The site on the acyl-CoA thioester hydrolase YbgC from Planctomycetota posed a mixed chemical problem: a strand with backbone groups available for pairing, hydrophobic side chains to cover, and arginine-rich loops nearby. A 75-residue minibinder met this surface with strands, loops and a helix.

Target sequence: MLSEHTLQFRVEYFQTDGQRRVHHGNYIDFFERGRVEMLRAAGMNYKDLEAEGLMLVVTEMNVKYFAAAEFDDLLTQTTRTLEIRGVRIRHEYKIYRDETLLVSGESTIACVDQTGRPRRLPAFFRRTN

Starting binder: MVKSFSVKFVSPDRVEVSLKDFDGNTETSRFINGKRISGPPAEFKQIDENTYSIRPIFPEEIQKEFDKLEKEDEQ

Modelled complex:
């Protein structure tokens, strides 16, 4: 299912600073995990794309922080597909601790080949679900 | 061409965006109060204290290729 995916994960020590709070830049990595796992759940691993000579790269990232996450928090992340066009996909991300929204984000990713030139997304992404 | 990027908030007014290309080279764009003072082209916009946007700048030819493919999809 490419529309929405939910995952849970614990905040690890290496993701935090000296005050045990998640570094602001690490949320971009959490978002990426969400995209990877959503695609996997829908039946396509990122390595299947790589076998076709394709990669997905971030062309725009927007992040809004509401509250900090800390070491050992159990976070719930939702990843939603907002729009799919032939070369680009837009996603929305929300990260919660329990029912408290900590971070939201939005990204645009694009399909490129191994040299970085734009390529159409495989037909897998254009199917109606 | 930028393959990936990361961001580091060095201080309230200083941000670094590290851009990795497909050859494995990394270059860092450095921003003070939202203005790039060094490094490769990239856009960083601090919308408010807790909200930011990052956009790598692609070579013009690459951007035109993206635009062409998107136009073809609009049909």
């Amino acid at each position: 299912m490419l529309s929405e995916h939910t995952l849970q994960f614990r905040v690890e020590y290496f993701q935090t600073d000296g005050q045990r709070r998640v570094h602001h830049g690490n949320y971009i990595d959490f978002f990426e995990r969400g995209r990877v796992e959503m695609l996997r759940a829908a039946g396509m691993n990122y390595k299947d794309l790589e076998a076709e000579g394709l990669m997905l790269v971030v062309t725009e990232m927007n992040v809004k922080y509401f509250a900090a996450a800390e070491f050992d928090d159990l976070l719930t992340q939702t990843t939603r597909t907002l729009e799919i066009r032939g070369v680009r996909i837009r996603h929305e991300y929300k990260i919660y601790r329990d029912e408290t929204l900590l971070v939201s984000g939005e990204s645009t990713i694009a399909c490129v080949d191994q040299t970085g030139r734009p390529r159409r997304l495989p037909a897998f992404f254009r199917r109606t679900n | 061409m930028v393959k990936s990027f990361s961001v580091k908030f060095v201080s309230p007014d200083r941000v670094e965006v590290s851009l990795k290309d497909f050859d494995g080279n990394t270059e860092t764009s450095r921003f003070i109060n939202g203005k790039r003072i060094s490094g490769p082209p990239a856009e960083f916009k601090q919308i408010d204290e807790n909200t930011y946007s990052i956009r790598p700048i692609f070579p013009e030819e690459i951007q035109k290729e993206f635009d062409k493919l998107e136009k073809e999809d609009e049909q």

All structures and binding effects described here were computed, not measured. Each candidate carried one substitution and was compared with the parent sequence, meaning the best design up to that point.

## Candidate 1: F66M

Phe66, in the binder's helix, lay against target Val87, Ala110 and Pro118. In the modelled complex, F66M was an affinity-neutral change and was not kept. Methionine preserved those contacts and reached target Arg88, suggesting that an aromatic ring was dispensable here.

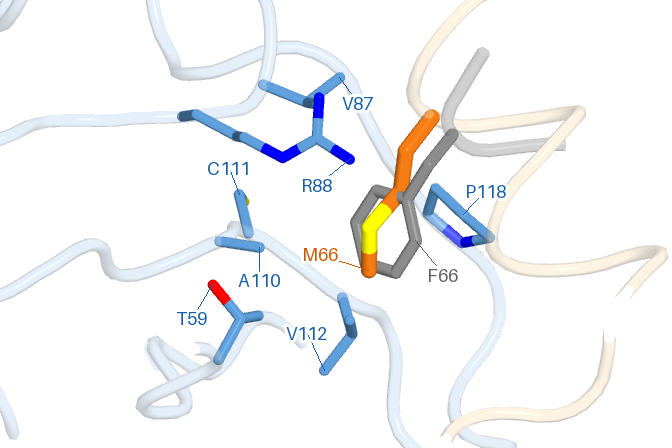
F66M, with the old side chain in gray, the new one in orange, and target residues including Val87, Arg88, Ala110 and Pro118 in blue. Here and below, any dashes link polar atoms that lie close in one sampled model; the text counts only contacts that most of the models share.

## Candidate 2: Y52D

The binder's strand residue Tyr52 paired its backbone with target Val63, touched Val63 and Tyr65, and hydrogen-bonded to Tyr65. Compared with the parent sequence, Y52D produced much looser predicted binding. Aspartate kept the hydrogen bonds but lost the packing against Val63, and neighboring contacts thinned. A short, charged side chain was probably poor cover for this largely nonpolar patch.

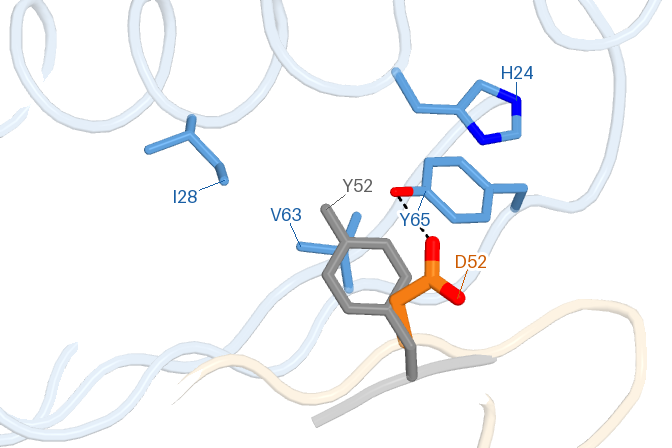
Y52D beside target His24, Ile28, Val63 and Tyr65.

## Candidate 3: F66N

F66N put an amide in place of the binder ring that touched target Val87, Ala110 and Pro118. The predicted outcome against the parent sequence was a loss. Asparagine reached only Pro118, and its polarity likely suited this hydrophobic surface poorly.

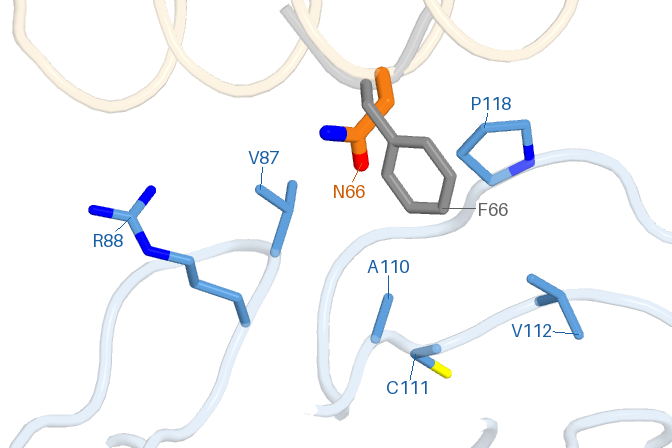
F66N near target Val87, Ala110 and Pro118.

## Candidate 4: L69I

Leu69, on the binder's helix, rested against target Val87, Pro118, Arg119 and Arg120. The computed verdict on L69I was neutral, and leucine stayed. Isoleucine kept all but the Arg120 contact, so similar hydrophobic bulk apparently sufficed.

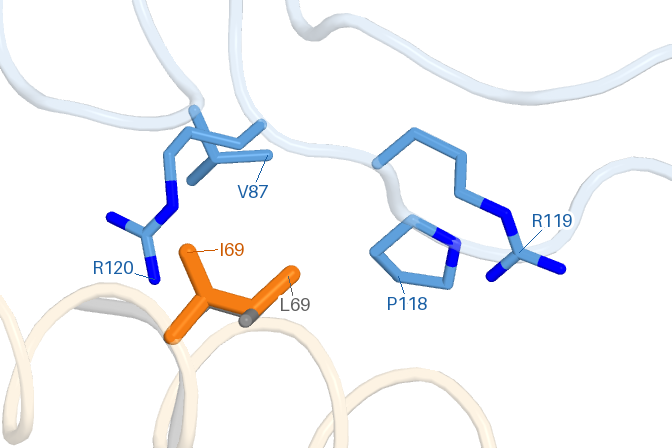
L69I with target Val87, Pro118, Arg119 and Arg120.

## Candidate 5: F66V

F66V set a small, branched side chain where binder Phe66 met target Val87, Ala110 and Pro118. It was predicted to be affinity-enhancing, and this candidate became the parent sequence. Valine traded Ala110 for target Arg88. Binder Asp67 gained a salt bridge to Arg88 and binder Phe5 reached target Ile28, although some other contacts lapsed. A compact nonpolar residue may have let the helix settle more favorably.

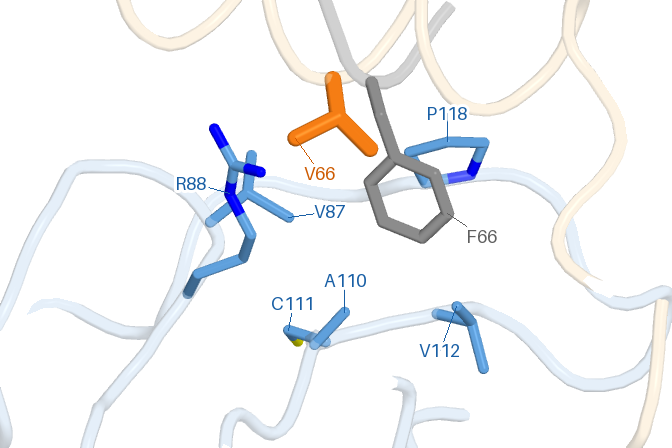
F66V among target Val87, Arg88, Ala110 and Pro118.

## Candidate 6: I54M

Ile54, in the binder's pairing strand, was hydrogen-bonded to target Met61, backbone to backbone. Relative to the parent sequence, I54M gave far looser modelled binding. Methionine kept the pairing and added contacts with target Ile28, Met61 and Val63, so contacts did not explain the drop. Isoleucine branches at its beta carbon, which favors strand conformations, and that support may have been lost.

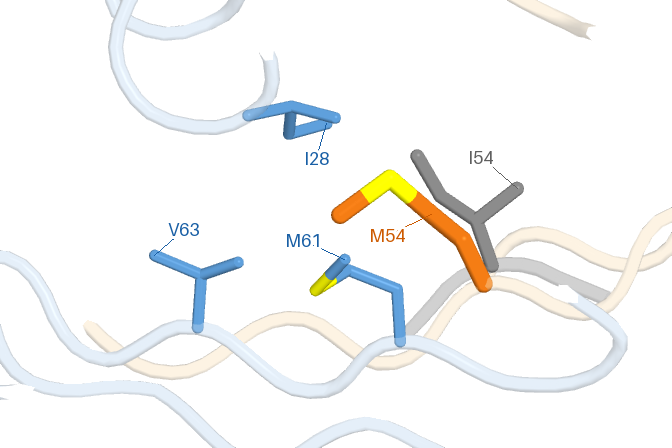
I54M alongside target Ile28, Met61 and Val63.

## Candidate 7: I62R

In the parent sequence, helix residue Ile62 touched only target Pro118. The predicted outcome for I62R was a gain, and it was carried forward with F66V. Arginine contacted both Pro118 and target Arg117, despite bringing like charges together. Its long side chain perhaps added packing, while the existing salt bridge from binder Glu65 to Arg117 tempered the repulsion.

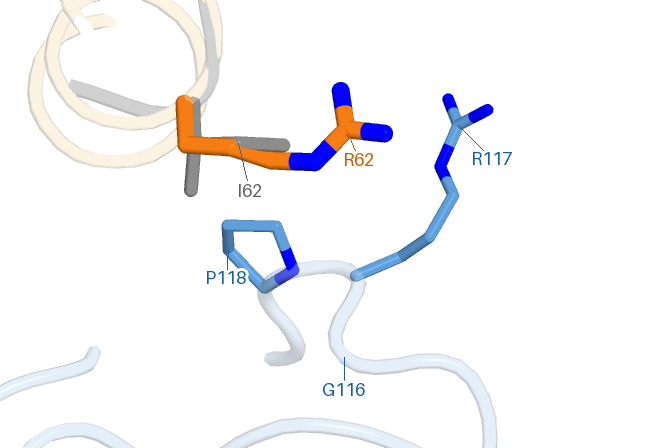
I62R next to target Gly116, Arg117 and Pro118.

## Candidate 8: V66F

V66F restored the original ring where binder Val66 touched target Val87, Arg88 and Pro118. The computed verdict was a loss. Phenylalanine regained target Ala110 but gave up Arg88, and binder Phe5 left target Ile28. The preference for valine thus appeared to hold with Arg62 in the binder.

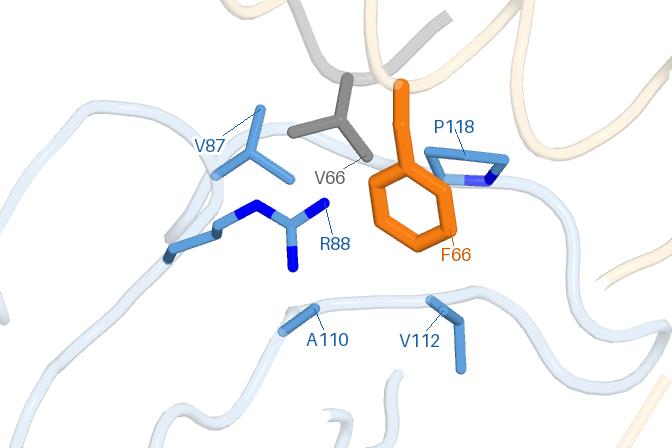
V66F facing target Val87, Arg88, Ala110 and Pro118.

## Candidate 9: F5Y

Phe5, in the binder's first strand, nestled among target Ile28, Val58 and Met61. F5Y was a strongly affinity-reducing change in the prediction. Tyrosine kept Ile28 and Val58 but lost Met61. A hydroxyl is costly to bury without a hydrogen-bond partner, which plausibly mattered in these nonpolar surroundings.

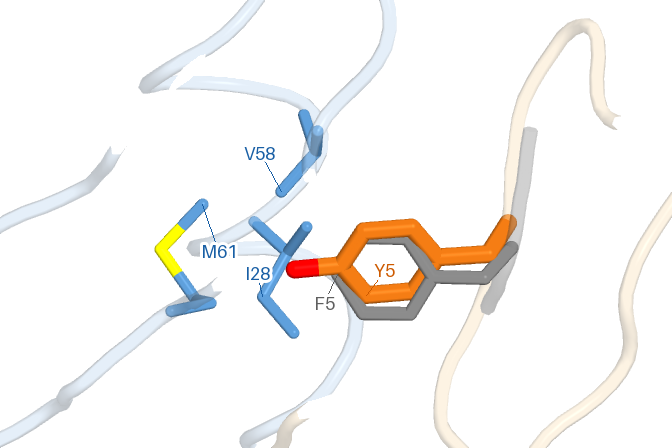
F5Y with target Ile28, Val58 and Met61.

## Candidate 10: F58Y

The binder's loop residue Phe58 leaned on target Thr59. Compared with the parent sequence, F58Y produced looser predicted binding. Tyrosine still touched Thr59, while contacts elsewhere came and went, leaving no clear local explanation.

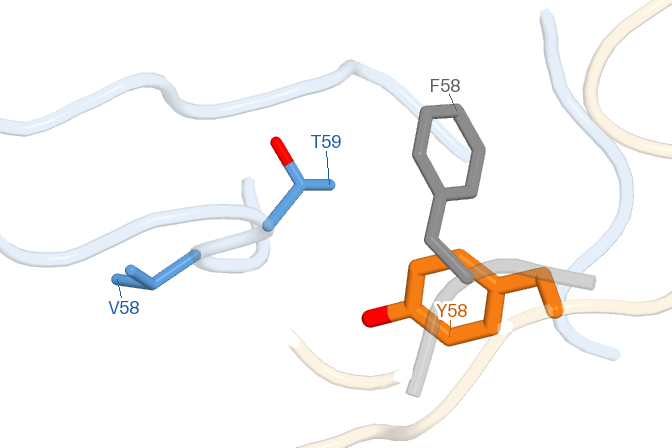
F58Y beside target Val58 and Thr59.

## Candidate 11: F22Q

From another binder loop, Phe22 spanned target Met55, Val112, Gln114, Thr115 and Gly116. The modelled outcome for F22Q was a loss. Glutamine only grazed Gln114, and binder Lys3 parted from Met55. The flexible amide seemingly could not replace a broad hydrophobic face.

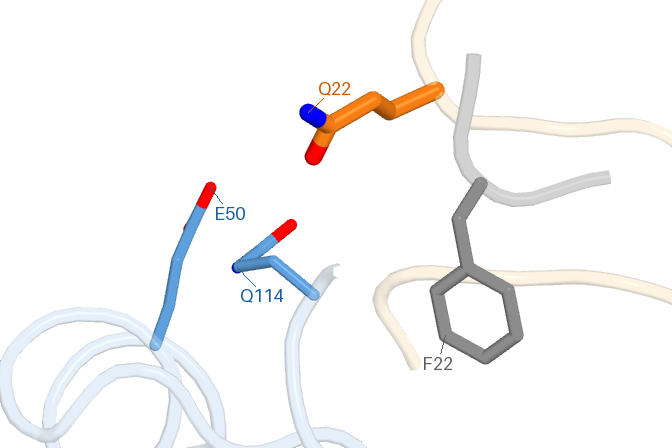
F22Q near target Glu50 and Gln114, with the old binder laid onto the new pose.

## Candidate 12: I54L

I54L swapped binder Ile54, the backbone partner of target Met61, for its isomer. The computed verdict was a large loss. The pairing survived, but binder Phe5 lost contact with Met61. Leucine, like methionine, lacks a beta branch, strengthening the inference that shape mattered here beyond hydrophobicity.

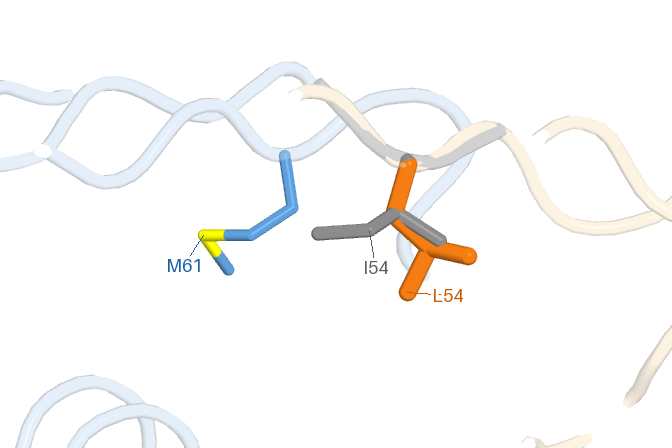
I54L opposite target Met61.

## Candidate 13: V66I

V66I added one carbon to binder Val66, which sat against target Val87, Arg88 and Pro118. The substitution was predicted to reduce affinity. Isoleucine kept the same partners, but binder Phe5 lost target Ile28 and Met61. Even a little extra bulk may have shifted how the whole binder sat.

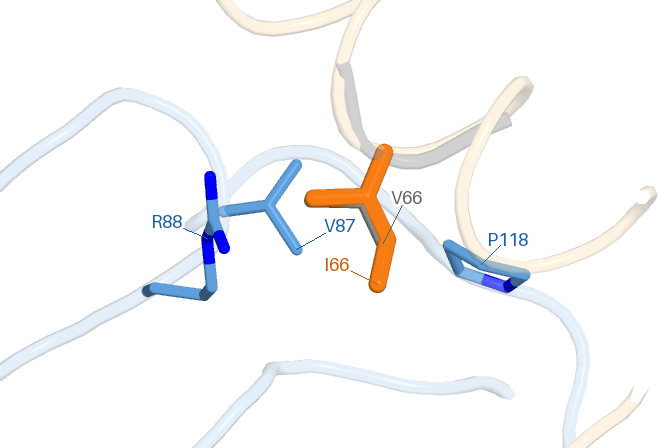
V66I with target Val87, Arg88 and Pro118.

## Candidate 14: F22I

F22I placed an aliphatic side chain where binder Phe22 covered target Met55, Val112 and Gln114 through Gly116. Modelled binding was looser than for the parent sequence. Isoleucine reached only Met55, and new polar contacts near the binder's amino terminus apparently did not compensate. Hydrophobicity without the ring's reach seemed insufficient.

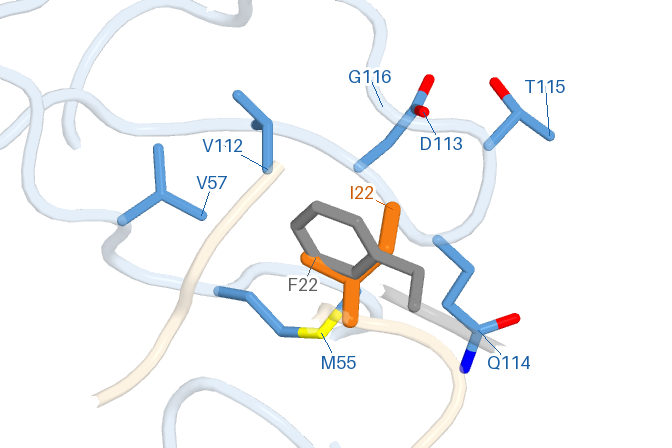
F22I near target Met55, Val57 and Val112 through Gly116.

## Candidate 15: F9L

Phe9, in the binder's first strand, lay against His24 on a target helix. The predicted outcome for F9L was a large loss. Leucine still touched His24, so the contacts alone did not account for it. A flat aromatic ring may have engaged histidine in a way that leucine could not.

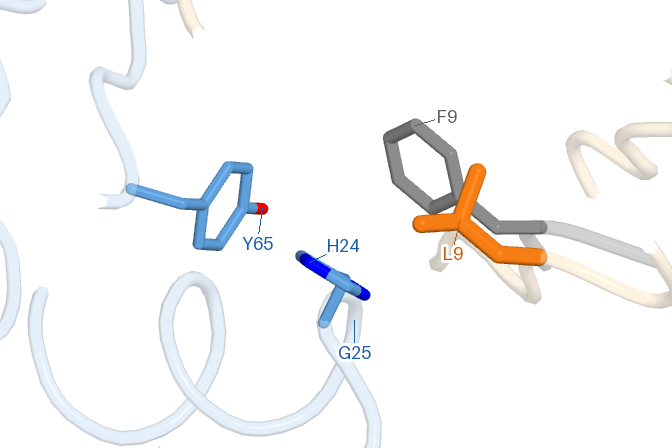
F9L beside target His24, Gly25 and Tyr65.

## Candidate 16: F22K

F22K introduced a positive charge where binder Phe22 bridged target Met55, Val112 and the adjoining loop. The computed verdict was a loss. Lysine found no lasting partner on the target. As with glutamine and isoleucine, the likely cause was the missing ring surface.

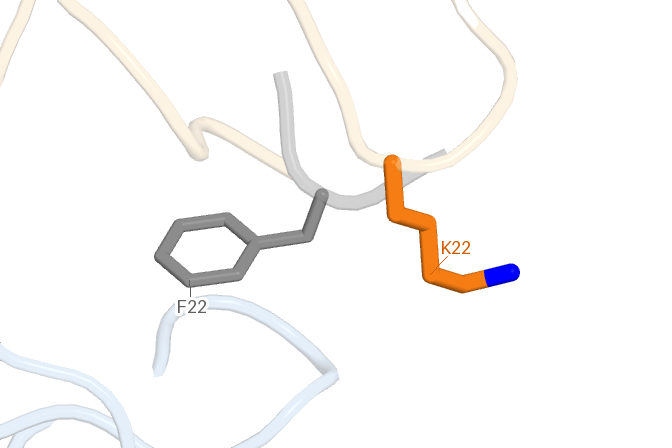
F22K, with the old binder laid onto the new pose and no target residue close enough to be drawn.

## Candidate 17: L69A

L69A shortened binder Leu69, which contacted target Val87 and Pro118 through Arg120. In the modelled complex, it was a sharply affinity-reducing change. Alanine merely brushed Val87 and Arg120. Since isoleucine had been tolerated earlier, this position probably depended more on nonpolar volume than on exact branching.

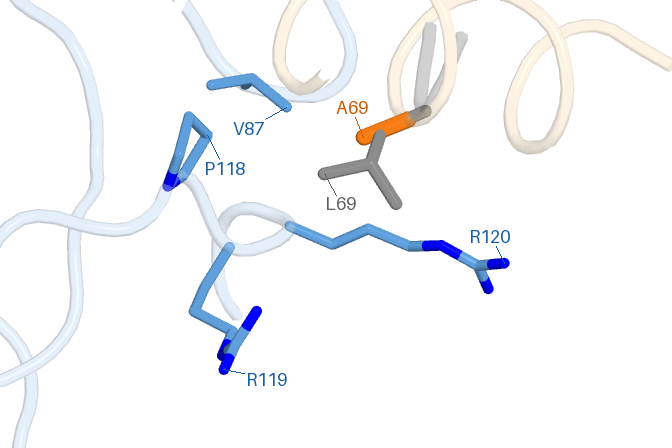
L69A facing target Val87, Pro118, Arg119 and Arg120.

## The resulting design

The best design overall was candidate 7, F66V/I62R, which had a confidently modelled interface and was predicted to bind better than the starting binder.

Final sequence: MVKSFSVKFVSPDRVEVSLKDFDGNTETSRFINGKRISGPPAEFKQIDENTYSIRPIFPEERQKEVDKLEKEDEQ

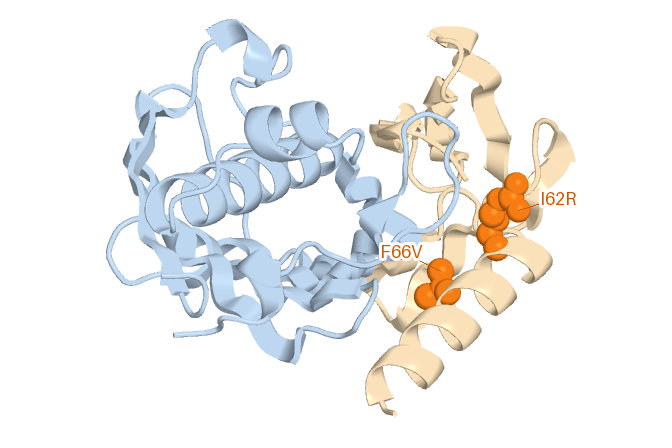
The whole final complex, with the target in pale blue, the binder in pale orange and the F66V/I62R side chains as orange spheres.

The predictions favored a binder strand paired with target Met61, Val63 and Tyr65, carrying tyrosine at position 52 and beta-branched isoleucine at 54. They also favored phenylalanine at binder position 5 against target Ile28, Val58 and Met61, at 9 against His24, at 22 across Met55 and Val112, and at 58 against Thr59.

On the binder's helix, they favored compact valine at 66 and a bulkier aliphatic residue at 69, both over target Val87 and Pro118, with arginine at 62. Binder Glu65, Asp67, Glu70, Glu72 and Asp73 formed salt bridges with the target's arginines, although no substitution tested their contribution.

The predictions argued most strongly against aspartate at binder position 52, methionine or leucine at 54, a hydroxyl on the ring at 5, leucine at 9 and alanine at 69. They also disfavored removing the ring at 22, tyrosine at 58, and polar or larger replacements for valine at 66.